The binder covers a patch of the cytochrome bc1 complex Rieske iron-sulfur subunit from Actinomycetes, made mostly of loops with a few strand residues alongside. All structures and the effects of all edits are computed predictions, not measurements.

Target sequence: MTTTRRQVMAVAAAGAAVPLAACGGSTEQVDSSQPVRIPVADVPEGGGLVMDGVVVTQPSAGEYKAFDARCPHQGCTVSEVTTRAIICPCHGSEFDPQSGDMTQGPATEGLDERTVTVEDDDVVVSRE

Starting binder, a 64-residue minibinder: PSEAYRRLRRWYRRNQEIARRERGLSEGEAREIERRIREILERLDRGELSLQEASRRMWRLLGF

The two are predicted to dock like this:
């Protein structure tokens, strides 16, 4: 009897080779149900960053806030964070970088707040 | 002029071109809108309008 069946034993284990790679593989593409991870170094103090449908601000050193980046006026994505405002580029709505409250219309509501935590060197933002 | 006046005038200067392009405003329409914006800012500076109410009137004039 030849021992070539060891490769066939990969039958039960062969599923492990492919499924293991697929199962253990990390996704590089952000799923809408997964948190957004942003390196702390990428969020300027007194500013912020828009990424993957969220806006993250650092109003003061080590203090991070996060919001849905969708402007409630007409659904544009906010694009700029200054020390004074999160700014929607479509019609000039502005929001408070600390609270997300509307400070300048035409939006009539604030940005939805998102939970944010710091893990190691990342800011981790919930999408809900 | 007050800080509220300067804030809303700056906002208008940033957003007037967006309105002009979106609505296809004629030169006459743009001049009339600018005139009404100036009136709102003057009333704001005189304390006749709150910042929030002046702002709301301004973006509605732009058709936003």
């Amino acid at each position: 009897m030849t021992t070539t069946r060891r490769q066939v034993m990969a039958v039960a284990a062969a599923g492990a080779a492919v499924p293991l790679a697929a199962c253990g593989g990390s996704t590089e593409q952000v799923d809408s149900s997964q948190p957004v991870r942003i390196p702390v170094a990428d969020v300027p103090e007194g500013g912020g960053l828009v990424m993957d449908g969220v806006v993250v601000t650092q109003p003061s050193a080590g203090e991070y806030k996060a919001f849905d980046a969708r402007c409630p006026h007409q659904g544009c994505t906010v694009s700029e964070v200054t020390t004074r405002a999160i700014i929607c580029p479509c019609h000039g709505s502005e929001f408070d970088p600390q609270s997300g409250d509307m400070t300048q219309g035409p939006a009539t509501e604030g940005l939805d707040e998102r939970t944010v935590t710091v893990e190691d060197d990342d800011v981790v933002v919930s999408r809900e | 002029p007050s800080e509220a006046y300067r804030r809303l005038r700056r906002w208008y200067r940033r957003n007037q071109e967006i309105a002009r392009r979106e609505r296809g405003l004629s030169e006459g329409e743009a001049r009339e809108i600018e005139r009404r914006i100036r009136e709102i800012l003057e009333r704001l500076d005189r304390g006749e309008l709150s910042l929030q109410e002046a702002s709301r009137r301004m973006w509605r004039l732009l058709g936003f």

On the target, the patch comprises loop residues His73, Pro89 to His91 and Gln104 to Pro106, and strand residues Ile87, Gly92 and Glu94. The binder meets it with helix 1, helix 3 and its C-terminal tail. Each design is made from the incumbent, the best so far, and compared with it.

## Design 1

In the binder, Trp59→Val changes a helix 3 residue lying against target Gly105 and Pro106. Phe64→Ile changes the tail residue, which packs on target His91 and Pro106 and hydrogen-bonds to His73 through its backbone. The pair is predicted to weaken binding greatly, and no reliable pose emerges. Smaller, branched side chains probably cover these loops less well than flat rings.

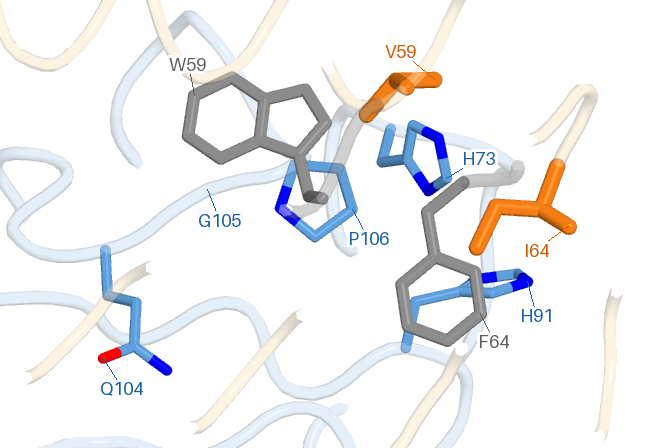
Trp59→Val and Phe64→Ile near His73, His91, Gly105 and Pro106, with old side chains gray, new ones orange and target residues blue. Each close-up shows one of several predicted models, with close polar atoms joined by dashes; the text counts only contacts that most of the models share.

## Design 2

Both edits fall in helix 1: Tyr12→Phe, which has no steady target contact, and Ile18→Arg, which rests on target Cys90. This design scores far below the incumbent, with its placement uncertain. Putting a charge at a nonpolar contact is the likelier cause, though the pair alone cannot show it.

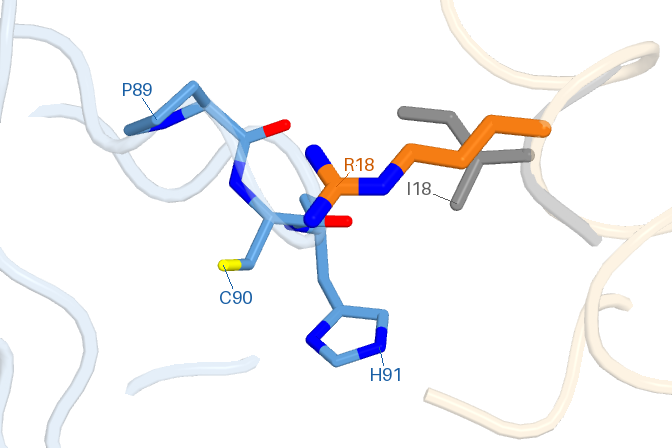
Ile18→Arg laid onto the earlier pose, beside target Pro89, Cys90 and His91.

## Design 3

Leu8→His replaces a residue that only grazes target Gln104, while Arg14→Met replaces one that packs on target Ile87 and forms a salt bridge with Glu94. A large drop in affinity is expected, and the binder finds no dependable pose. Methionine cannot pair with a carboxylate, although His8 may share the blame.

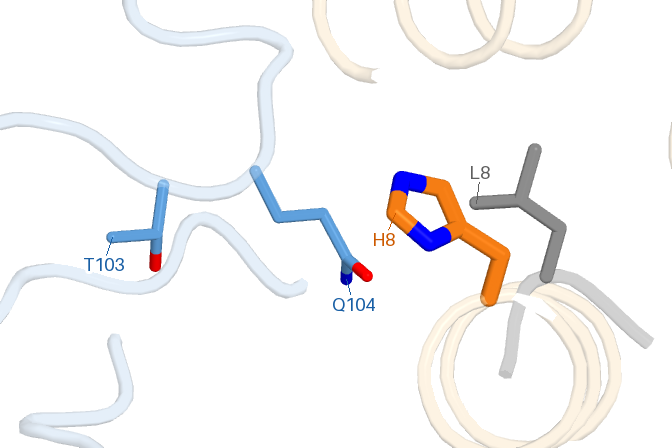
Leu8→His near target Thr103 and Gln104.

## Design 4

Ile18→Arg now comes alone, at the contact with target Cys90. It is predicted to destabilize the complex severely, leaving the pose unresolved. This edit is therefore enough to account for design 2, probably because a long, charged side chain fits poorly against the cysteine's loop.

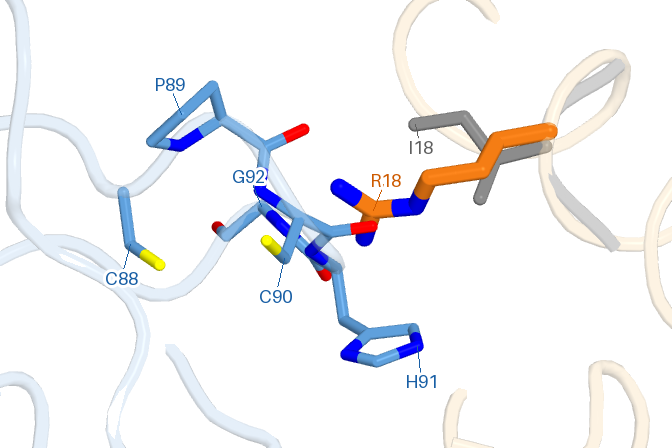
Ile18→Arg laid onto the earlier pose, along target Cys88 to Gly92.

## Design 5

Arg7→His alters a helix 1 residue that hydrogen-bonds to the backbone of target Thr103. The edit is predicted to strengthen binding greatly, and this design becomes the incumbent. His7 hydrogen-bonds to target Gln104 instead. A compact ring may hold a polar contact with less loss of freedom than flexible arginine, though one exchanged bond hardly explains so large a gain.

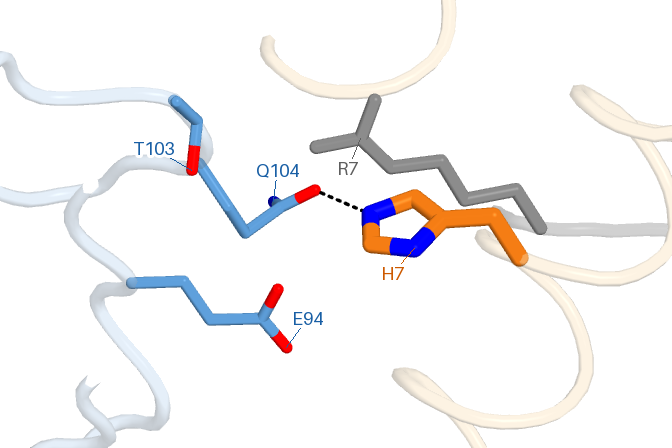
Arg7→His with target Glu94, Thr103 and Gln104.

## Design 6

On helix 3, Ser55→Asn enlarges a residue that hydrogen-bonds to target Gln104. The result scores below the incumbent. Asn55 packs on Gln104 and bonds to the Gly105 backbone, while binder Trp11 gains packing on target Gly92. These additions apparently do not make up for losing serine's short, direct bond.

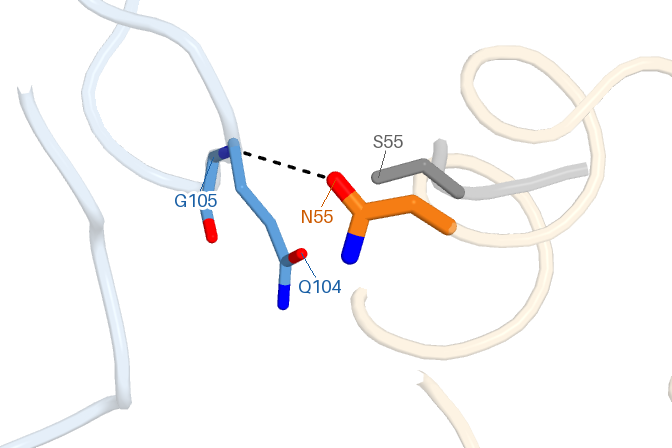
Ser55→Asn beside target Gln104 and Gly105.

## Design 7

Asn15→Trp changes a helix 1 residue hydrogen-bonded to the backbone of target Gly92. Predicted binding weakens sharply, and no convincing pose remains. The bulky indole probably cannot fit where the small amide meets the target's main chain.

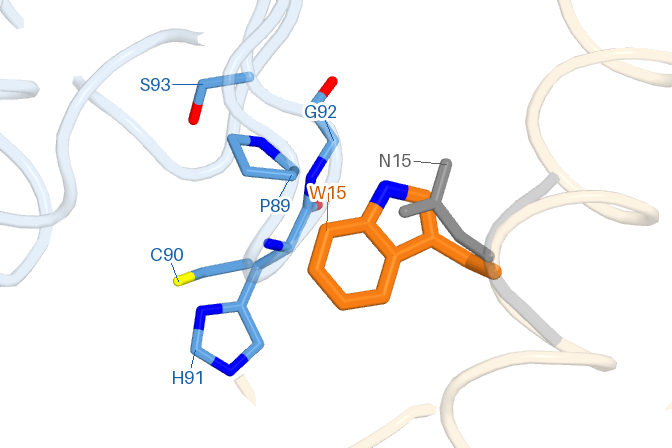
Asn15→Trp laid onto the earlier pose, along target Pro89 to Ser93.

## Design 8

Arg14→His acts at the salt bridge with target Glu94, and Ser55→Gln at the hydrogen bond with target Gln104. Together they are expected to reduce affinity greatly, with the binder's position in doubt. Histidine is shorter than arginine and mostly neutral, and glutamine is much longer than serine, so either could break its contact.

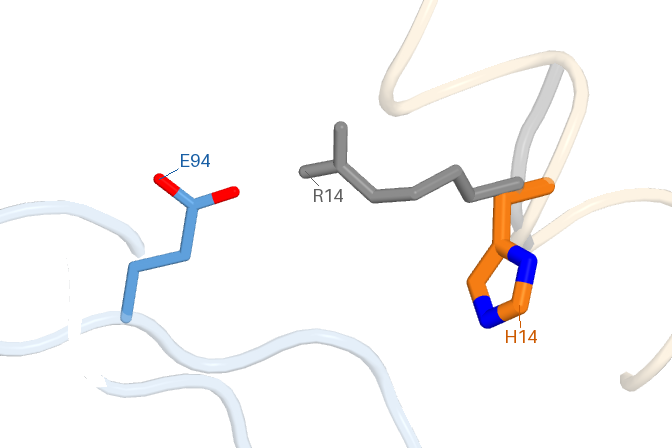
Arg14→His laid onto the earlier pose, near target Glu94.

## Design 9

Asn15→Met revisits the hydrogen bond to the target's Gly92 backbone. The design scores far below the incumbent and lacks a reliable pose. Methionine is slimmer than tryptophan yet also fares badly, suggesting that the polar amide matters beyond its size.

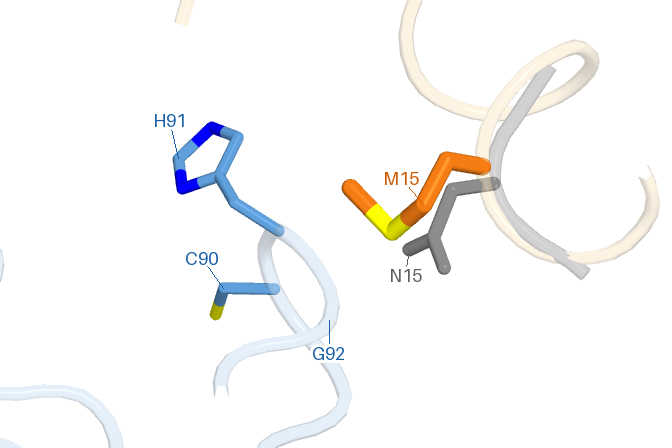
Asn15→Met laid onto the earlier pose, beside target Cys90, His91 and Gly92.

## Design 10

Trp11→Ser shrinks a helix 1 residue that hydrogen-bonds to the backbone of target Gly92 and packs on Gln104. The complex is predicted to be greatly destabilized, with no settled arrangement. Tryptophan spans two stretches of the target, which serine is presumably too short to do.

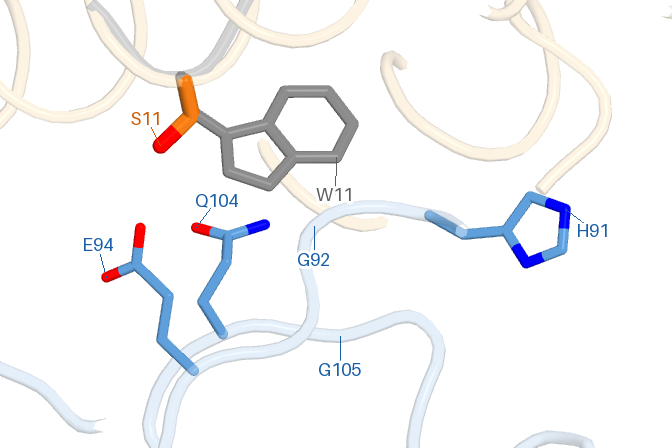
Trp11→Ser laid onto the earlier pose, near target Gly92, Glu94 and Gln104.

## Design 11

Trp11→Tyr swaps the ring that links target Gly92 and Gln104, and Phe64→Ser changes the tail's contact with His73, His91 and Pro106. Affinity is expected to fall steeply, and the pose is uncertain. Tyrosine places its hydrogen-bond donor differently and serine offers little packing surface, but their effects cannot be separated.

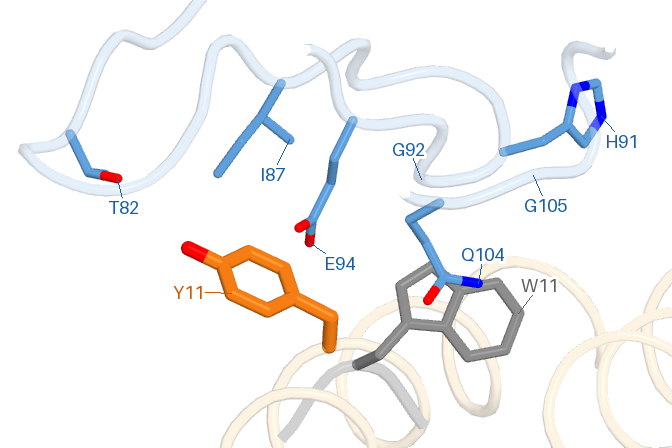
Trp11→Tyr laid onto the earlier pose, near target Ile87, Gly92 and Gln104.

## Design 12

Leu8→Gln changes the residue that brushes target Gln104, and Met58→Ile a helix 3 residue with no steady target contact. The pair is expected to enhance affinity, and both edits join the incumbent. Gln8 hydrogen-bonds to Gln104 as His7 gives up that bond, Trp11 gains packing on Gly92, and Ile58 still makes no steady contact. Two amides can pair well, which plausibly helps, but neither edit is tested alone.

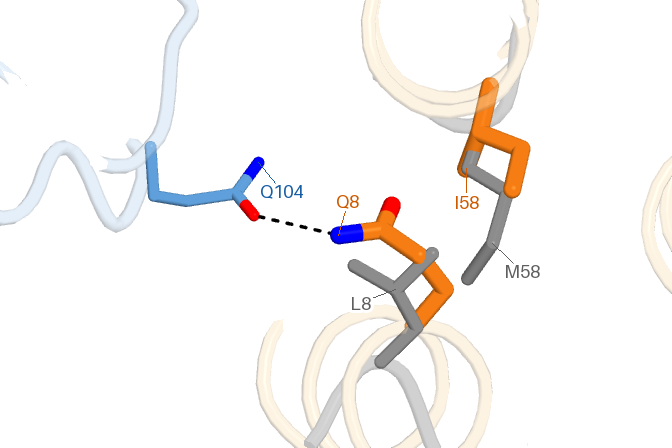
Leu8→Gln and Met58→Ile, with target Gln104.

## Design 13

Trp11→Tyr returns at the contact with target Gly92 and Gln104, now with Phe64→Asp at the contact with His73, His91 and Pro106. This combination scores far below the incumbent and yields no trustworthy pose. Aspartate puts a charge where a nonpolar ring sat, so the cost of tyrosine itself remains unknown.

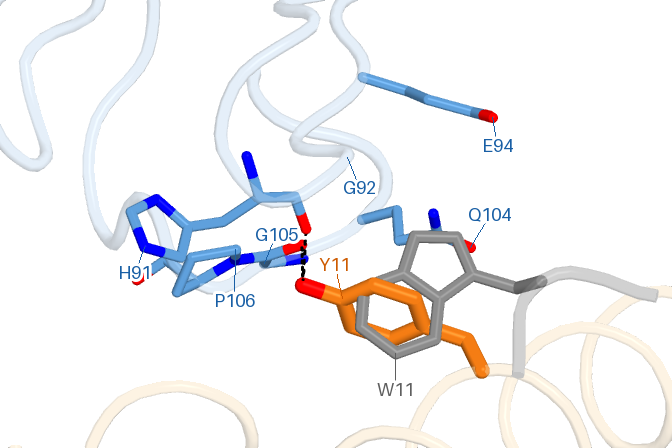
Trp11→Tyr near target His91, Gly92, Gln104 and Pro106.

## Design 14

Asn15→Gln lengthens the side chain bonded to the target's Gly92 backbone, while Glu22→His replaces the helix 1 residue hydrogen-bonded to target His91. The edits are predicted to weaken binding greatly, and the binder is not placed with confidence. The longer amide may overshoot its partner, or histidine may be a poor substitute for the carboxylate as an acceptor.

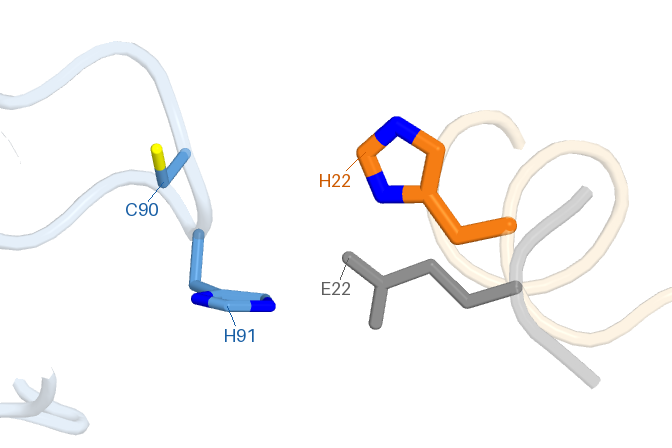
Glu22→His laid onto the earlier pose, beside target Cys90 and His91.

## Design 15

Trp59→Val and Phe64→Ile are tried on the current incumbent, where the original residues still meet target Gly105, Pro106, His91 and His73. Again a large loss of affinity is expected, with no reliable pose. The gains on helix 1 apparently cannot offset removing both rings from around Pro106.

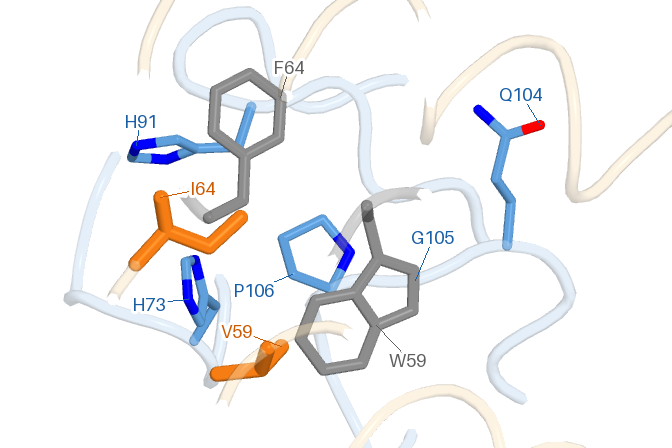
Trp59→Val and Phe64→Ile near target His73, His91, Gly105 and Pro106.

## Design 16

Gln8→Ser shortens a hydrogen-bond partner of target Gln104, and Phe64→Gln replaces the tail residue touching His73, His91 and Pro106. The design scores far below the incumbent, its pose unresolved. Serine may fall short of Gln104, and glutamine lacks a ring to lay against proline. Every Phe64 replacement so far fares badly, though always alongside another edit.

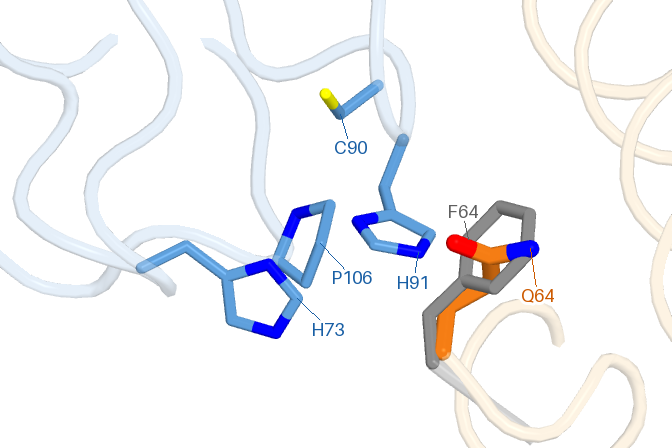
Phe64→Gln laid onto the earlier pose, near target His73, Cys90, His91 and Pro106.

## Design 17

Arg13→Tyr on helix 1 and Arg60→Glu on helix 3 change residues with no steady target contact. They are predicted to stabilize the complex, and both are carried forward. Neither new residue makes a steady contact either, so the interface offers no direct explanation. Reducing the positive charge of this arginine-rich binder might favor its fold.

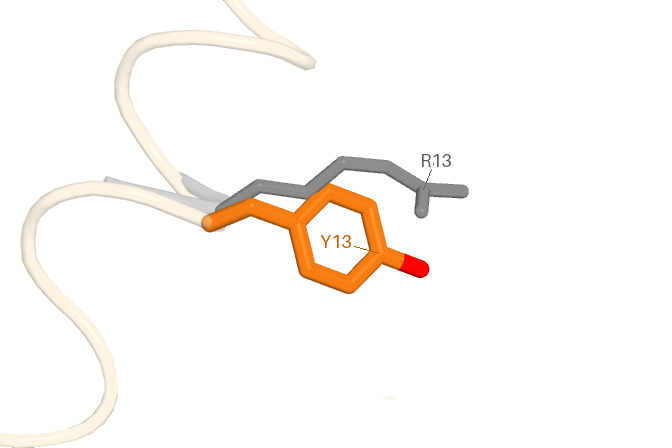
Arg13→Tyr, with no target residue close enough to be drawn.

## Design 18

Ile18→Gly removes a side chain that now only skims target Pro89, Cys90 and His91, and Ser55→Thr adds a methyl group at the hydrogen bond with Gln104. Predicted binding is much weaker, and no clear pose emerges. Glycine may loosen helix 1, or threonine's branch may crowd Gln104.

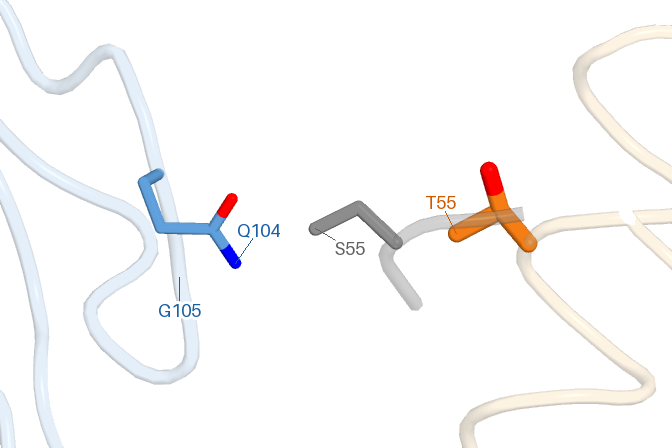
Ser55→Thr laid onto the earlier pose, beside target Gln104 and Gly105.

## Design 19

Trp11→Asn replaces the indole that bonds to the target's Gly92 backbone and packs on Gly92 and Gln104. The edit is predicted to destabilize the complex greatly, leaving its arrangement uncertain. Asparagine can donate a hydrogen bond but, like serine, probably lacks the necessary reach and breadth.

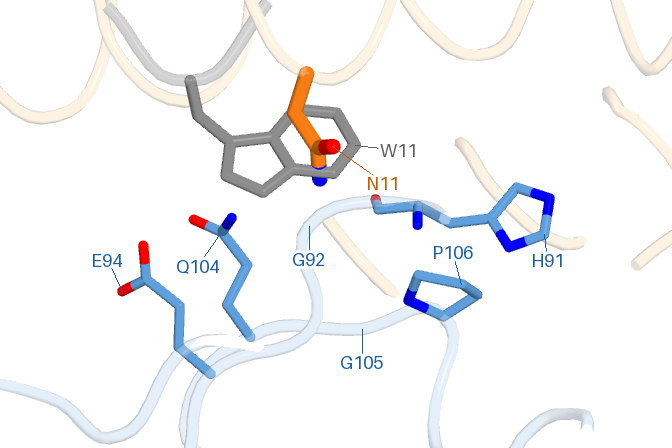
Trp11→Asn near target Gly92, Glu94, Gln104 and Pro106.

## The final design and what the target wants

The best overall is design 17, which carries Arg7→His, Leu8→Gln, Arg13→Tyr, Met58→Ile and Arg60→Glu. It scores far above the starting binder, and its interface is predicted with confidence.

Final binder: PSEAYRHQRRWYYRNQEIARRERGLSEGEAREIERRIREILERLDRGELSLQEASRRIWELLGF

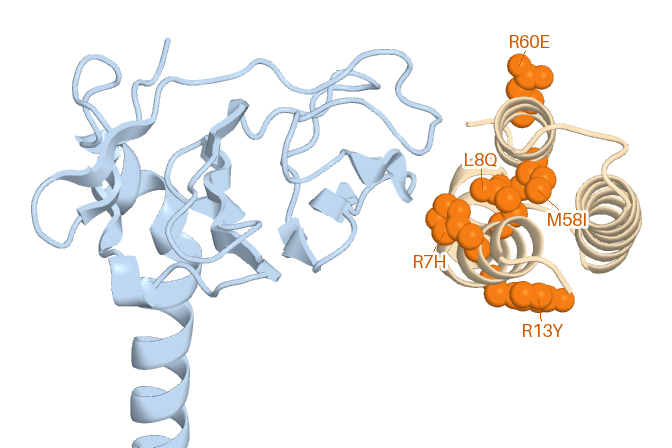
The final complex, with the target pale blue, the binder pale orange and side chains that differ from the start as orange spheres.

The predictions favor broad aromatic side chains against this shallow run of glycines, proline and histidine. Binder Trp11 bridges target Gly92 and Gln104, Trp59 covers Gly105 and Pro106, and Phe64 packs on His91 and Pro106. Only Trp11 is tested alone.

Around these rings, the predictions favor polar side chains of matched length. Binder Asn15 bonds to the Gly92 backbone, Arg14 pairs with Glu94, Glu22 bonds to His91, and Gln8 and Ser55 both bond to Gln104. His7, the only single edit to score above its incumbent, ends up bonded to Glu94 and packed on Gln104. The evidence for Gln8, Arg14 and Glu22 comes from paired edits.

The changes to avoid, by these predictions, are shrinking the aromatic residues, placing arginine at binder position 18, putting large hydrophobic side chains at 15 and enlarging Ser55. Positions without target contact may still offer gains.